User: The target is the RRM domain of human probable RNA-binding protein 19.

Target sequence: TVILVKNLPAGTLAAQLQETFGHFGSLGRVLLPEGGITAIVEFLEPLEARKAFRHLAYSKFHHVPLYLEWAPV

Starting binder: SPERRRAMREFIREFAELVYEKLSGRPPSPAFLDRVVDEVMEEARRAGKGDDYVAAFYMTIRRVREAVAAQQ

Modelled complex:
């Protein structure tokens, strides 16, 4: 299951996303373009993705609200 | 900027591959990925959204979904 991550602080690193989201389960691909504030995080297990979405949606990431959307796949 | 366009193309290509594999269970051909990248970049350019990763995200999903559906 794939999550679109929006409103990331400038300078966010893929490793930071891997750490934050990986707390909830095993990740597949993490796509963060250099200098981008939008990323894609893929979970290998749908239940872990749902827990991450619920827990992290609108949570503070480095003091900025994190916006999540489900990819319509 | 040439660097941002390159990053956008790479994002689209990697994301299209991810979406295609998720929808079809198979890896896409390189030619398919090249076509999707070109089409999304052109669509974004025409819409004035050449630096808009969210727009590219949805344009890519739509095109890949259409392509997979056409194979069925």
């Amino acid at each position: 299951t794939v999550i679109l991550v929006k409103n990331l602080p400038a300078g966010t690193l893929a490793a930071q996303l891997q750490e934050t989201f990986g707390h909830f389960g095993s990740l597949g691909r993490v796509l963060l373009p250099e200098g981008g504030i939008t990323a894609i995080v893929e979970f290998l297990e749908p239940l872990e993705a749902r827990k991450a979405f619920r827990h992290l949606a609108y949570s503070k990431f480095h003091h900025v609200p994190l916006y999540l959307e489900w990819a319509p796949v | 900027s040439p660097e941002r366009r390159r990053a956008m193309r790479e994002f689209i290509r990697e994301f299209a591959e991810l979406v295609y594999e998720k929808l079809s269970g198979r890896p896409p051909s390189p030619a398919f990925l090249d076509r999707v990248v070109d089409e999304v970049m052109e669509e974004a350019r025409r819409a004035g959204k050449g630096d808009d990763y969210v727009a590219a995200f949805y344009m890519t999903i739509r095109r890949v979904r259409e392509a997979v559906a056409a194979q069925q």

Reply: All structures and binding changes discussed here are a computational model's predictions, not observations.

User: What does F57I do? Binder F57, in helix 3, rests against target L4, I40 and A71.

Reply: The mutant comes out ahead in the prediction and becomes the incumbent. I57 keeps only target I40, while binder K22 gains target V73. A smaller hydrophobic side chain may let the helices settle more comfortably.

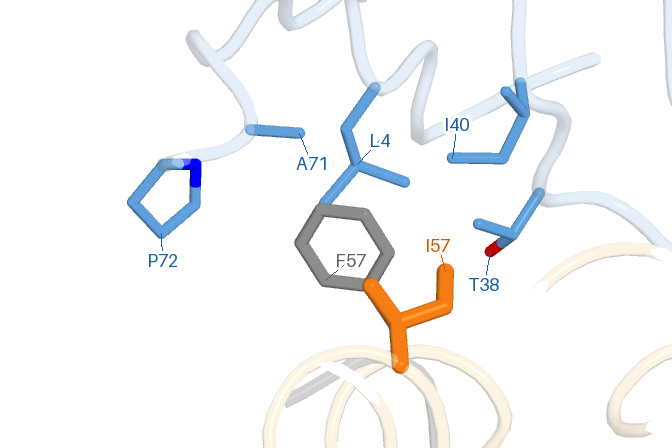
F57I near target L4, I40 and A71, with the old side chain gray, the new one orange and target residues blue. Dashes in these pictures mark polar contacts in a single prediction; some don't hold up in repeat predictions, and the text doesn't count them.

User: Next door, binder Y58 hydrogen-bonds to target E69 and lies against P72. What about Y58R?

Reply: The prediction is essentially unchanged, so Y58 stays. Arginine forms a salt bridge with target E69 but loses P72, and binder V54 picks up target L4. The gains and losses probably cancel.

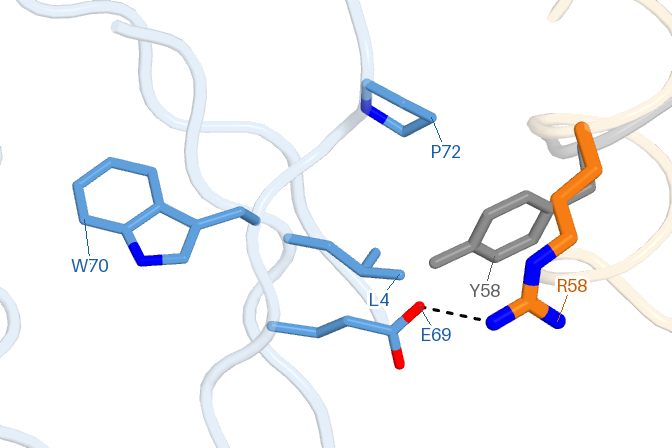
Y58R with target L4, E69 and P72.

User: Binder R65, further along helix 3, hydrogen-bonds to the backbone of target P72. How does R65M fare?

Reply: It is predicted to destabilize the complex greatly, and no reliable binding arrangement emerges. Methionine is long but cannot donate that hydrogen bond, which may be the problem.

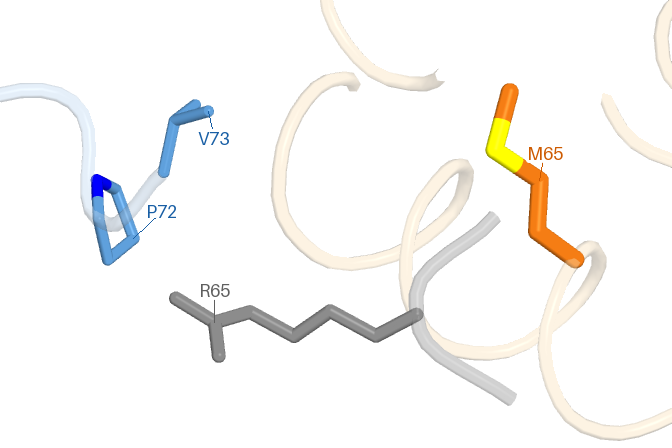
R65M overlaid on the incumbent's pose, beside target P72 and V73.

User: And F11H? In helix 1, binder F11 covers target L31, P33 and I40.

Reply: This mutant falls far behind in the prediction, with its placement uncertain. Histidine's smaller, more polar ring likely suits this hydrophobic patch poorly.

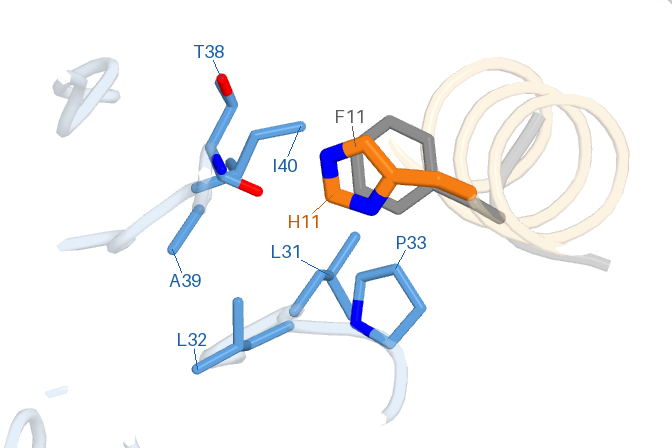
F11H with target L31, P33 and I40.

User: Binder L18, also in helix 1, leans on target R29 and E42. What happens with L18E?

Reply: The edit is computed to be very unfavorable, and the model cannot dock the mutant with confidence. Glutamate could in principle pair with target R29, but it presumably sacrifices nonpolar packing and repels target E42.

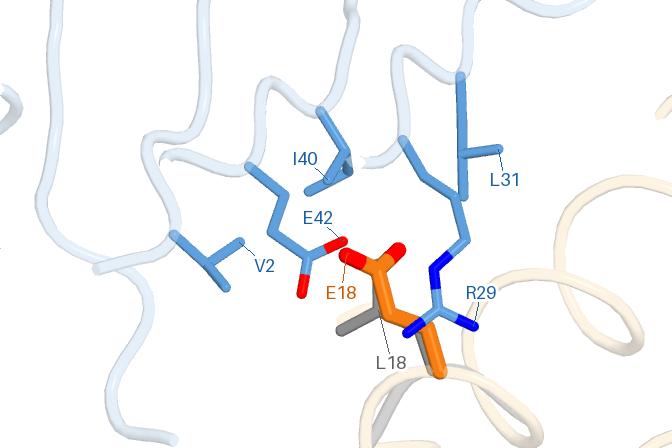
L18E overlaid on the incumbent's pose, near target R29 and E42.

User: What if R65E replaces the arginine bonded to target P72?

Reply: It comes out behind in the prediction. E65 only grazes target P72 and V73, probably because a carboxylate cannot donate a hydrogen bond to a backbone oxygen.

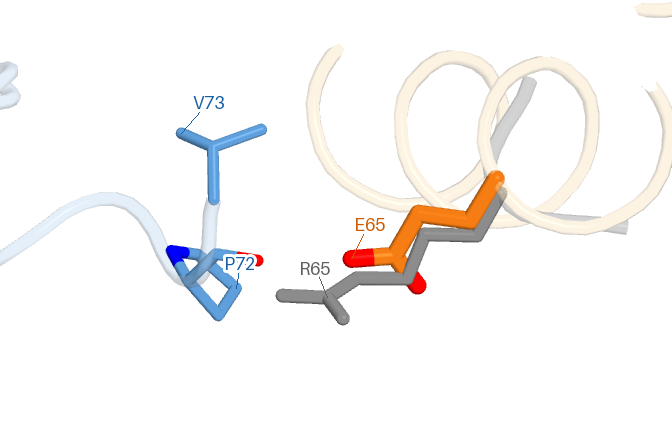
R65E beside target P72 and V73.

User: Binder A7, early in helix 1, just brushes target E34. Does A7Q matter?

Reply: It is predicted to stabilize the complex, and joins F57I in the incumbent. Q7 also makes only glancing contact with target E34, so the contacts do not explain the gain.

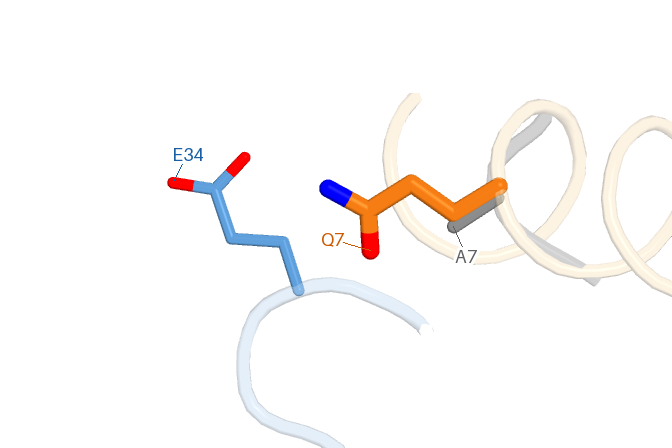
A7Q next to target E34.

User: How about E14W, where the binder's helix 1 glutamate lies against target L31?

Reply: The prediction puts it far behind the incumbent, without a dependable pose. Although tryptophan might seem a natural partner for leucine, its bulk may not fit here.

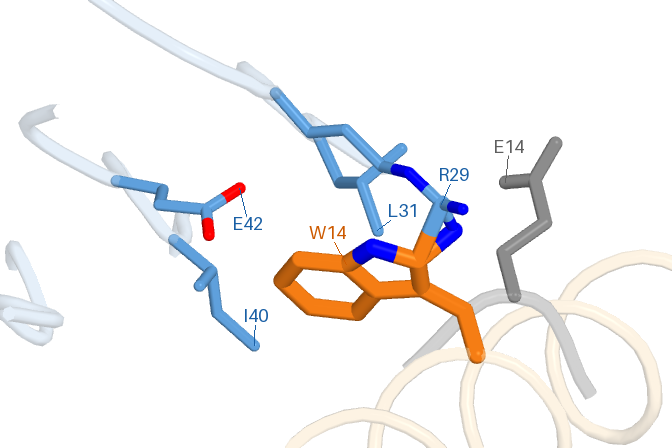
E14W with target R29, L31 and I40.

User: R65G removes the side chain that reaches target P72's backbone. What follows?

Reply: That is computed to be strongly unfavorable. G65 has no lasting contact with the target. Losing the hydrogen bond is the likely cost, and glycine may also loosen the helix.

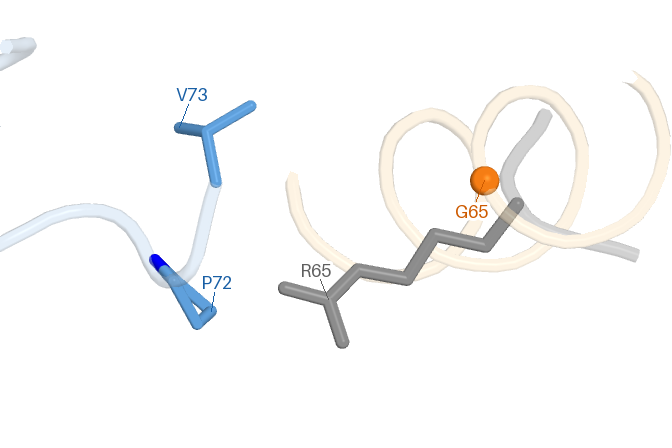
R65G near target P72 and V73.

User: And R65Y, at that same contact with target P72?

Reply: It too is predicted to destabilize the complex severely, leaving the pose in doubt. Tyrosine can donate a hydrogen bond, so arginine's flexible reach or positive charge probably matters as well.

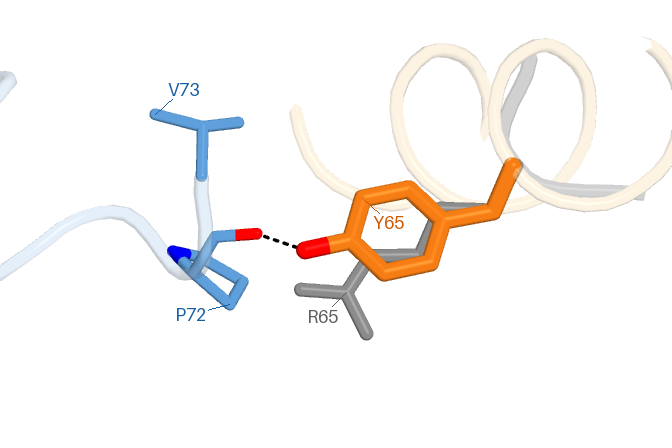
R65Y near target P72 and V73.

User: Binder F15 sits in helix 1 against target L31 and I40. What does F15S give?

Reply: A mutant that lands far behind in the prediction. Serine hardly reaches either residue. Binder L18 gains target L31 and binder I57 gains target L4, but these apparently cannot replace the ring's hydrophobic cover.

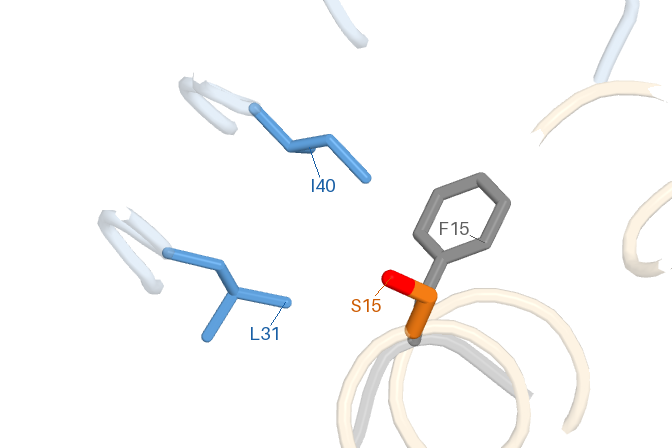
F15S with target L31 and I40.

User: With Q7 now present, how does R65E do in place of the arginine bonded to target P72?

Reply: This time it is computed to be heavily unfavorable. E65 merely skims target P72, and binder L23 loses target V73. The missing hydrogen bond again seems responsible, though why the penalty is larger is unclear.

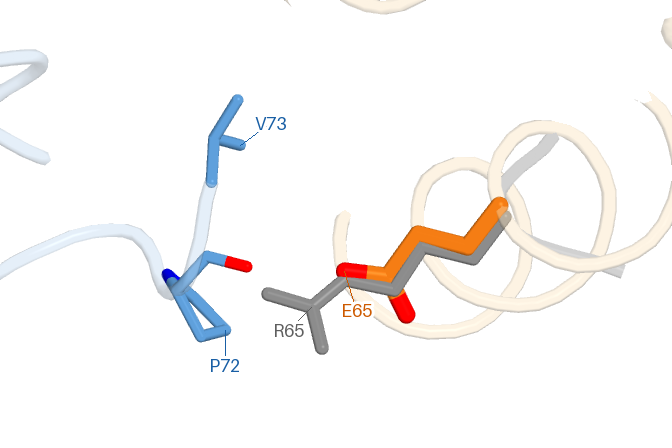
R65E with target P72 and V73.

User: F11Y adds a hydroxyl to the binder ring that covers target L31, P33 and I40. What is the result?

Reply: It is predicted to destabilize the complex markedly. Yet Y11 keeps those partners, binder E14 gains a backbone hydrogen bond with target R29, binder E17 packs against R29, and binder I57 reaches target L4. The contacts do not account for the drop, but as with histidine, a polar group may be costly to bury here.

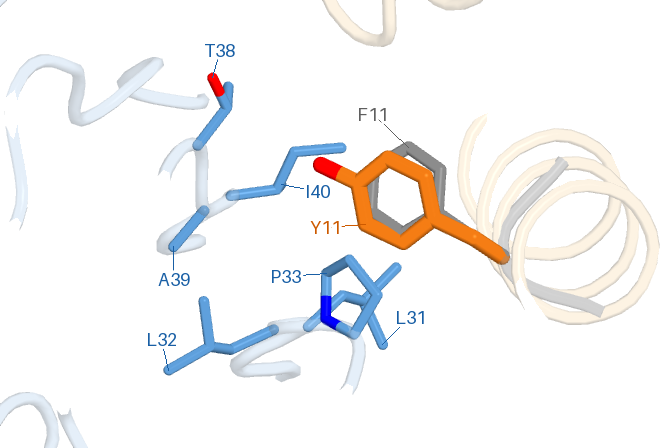
F11Y with target L31, P33 and I40.

User: What about L18Y, replacing the leucine against target R29 and E42?

Reply: It comes out far behind in the prediction, and no trustworthy pose is found. The long, rigid side chain may crowd this spot.

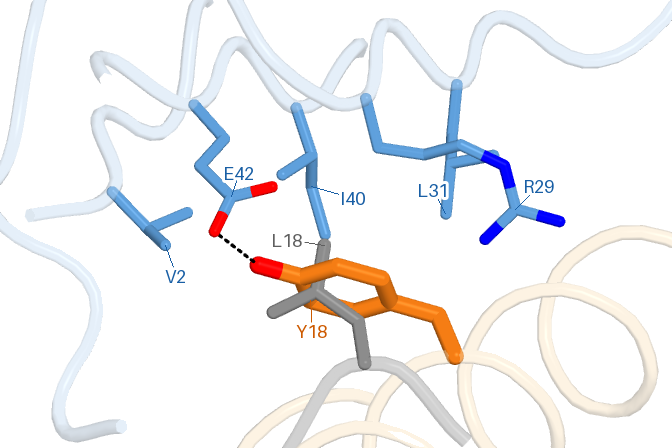
L18Y near target V2, R29 and E42.

User: And L18F, against the same target R29 and E42?

Reply: That is also computed to be very unfavorable. F18 retains both and adds target V2 and L31, but binder F11 loses target I40. The ring may wedge helix 1 out of position. With glutamate and tyrosine also trailing, the site seems to prefer a medium-sized aliphatic residue.

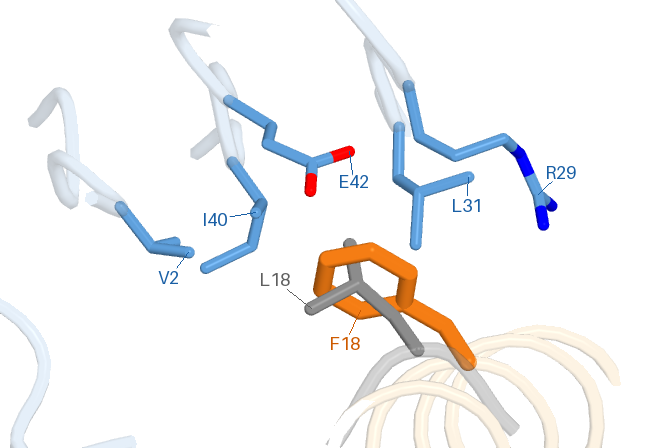
L18F with target V2, R29, L31 and E42.

User: Binder L23, at the end of helix 1, touches target V73. What does L23R do?

Reply: It is predicted to stabilize the complex greatly and is carried forward. R23 hydrogen-bonds to the backbone of target V73. Binder F15 gains target V73 and binder I61 gains target A71, while binder F11 loses target I40 and binder K22 loses V73. Arginine probably anchors the end of the target chain better than leucine's packing does. V73 ends the sequence shown, so this site could differ in the full protein.

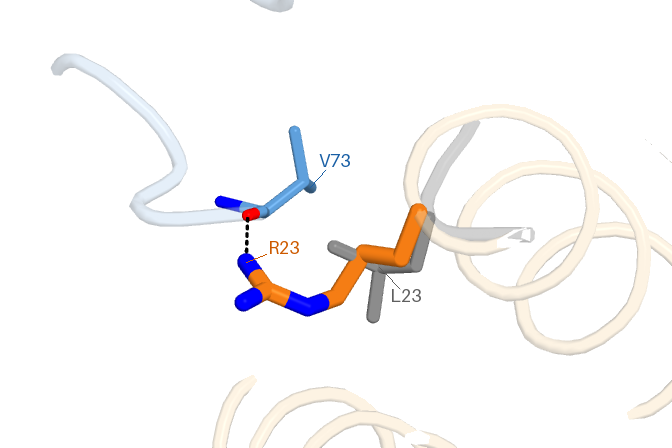
L23R beside target V73.

User: Which design is best overall?

Reply: The one with A7Q+L23R+F57I, which comes out far ahead of the start in the prediction and has a confidently modelled interface.

Final binder: SPERRRQMREFIREFAELVYEKRSGRPPSPAFLDRVVDEVMEEARRAGKGDDYVAAIYMTIRRVREAVAAQQ

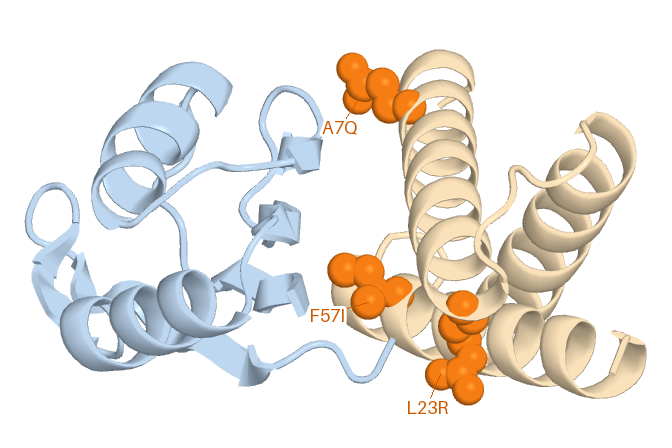
The whole final complex, with the target pale blue, the binder pale orange and side chains that differ from the start as orange spheres.

User: What does this target want from a binder?

Reply: The predictions favor hydrophobic cover over target L31, P33 and I40, supplied by phenylalanines at binder positions 11 and 15 and a compact isoleucine at 57. They favor leucine at binder 18, against target R29 and E42, which form salt bridges with binder E21 and K22, respectively, both untested by edits.

At the target's tail, they favor arginines at binder 23 and 65, bonding to the backbones of target V73 and P72. Binder 58 accepts tyrosine or arginine facing target E69, and glutamine is preferred to alanine at binder 7, for unclear reasons.

On the binder, the predictions argue against polar replacements at 11 and 15, tryptophan at 14, an acid or aromatic ring at 18, and giving up R65. Extra contacts alone do not ensure better predicted binding.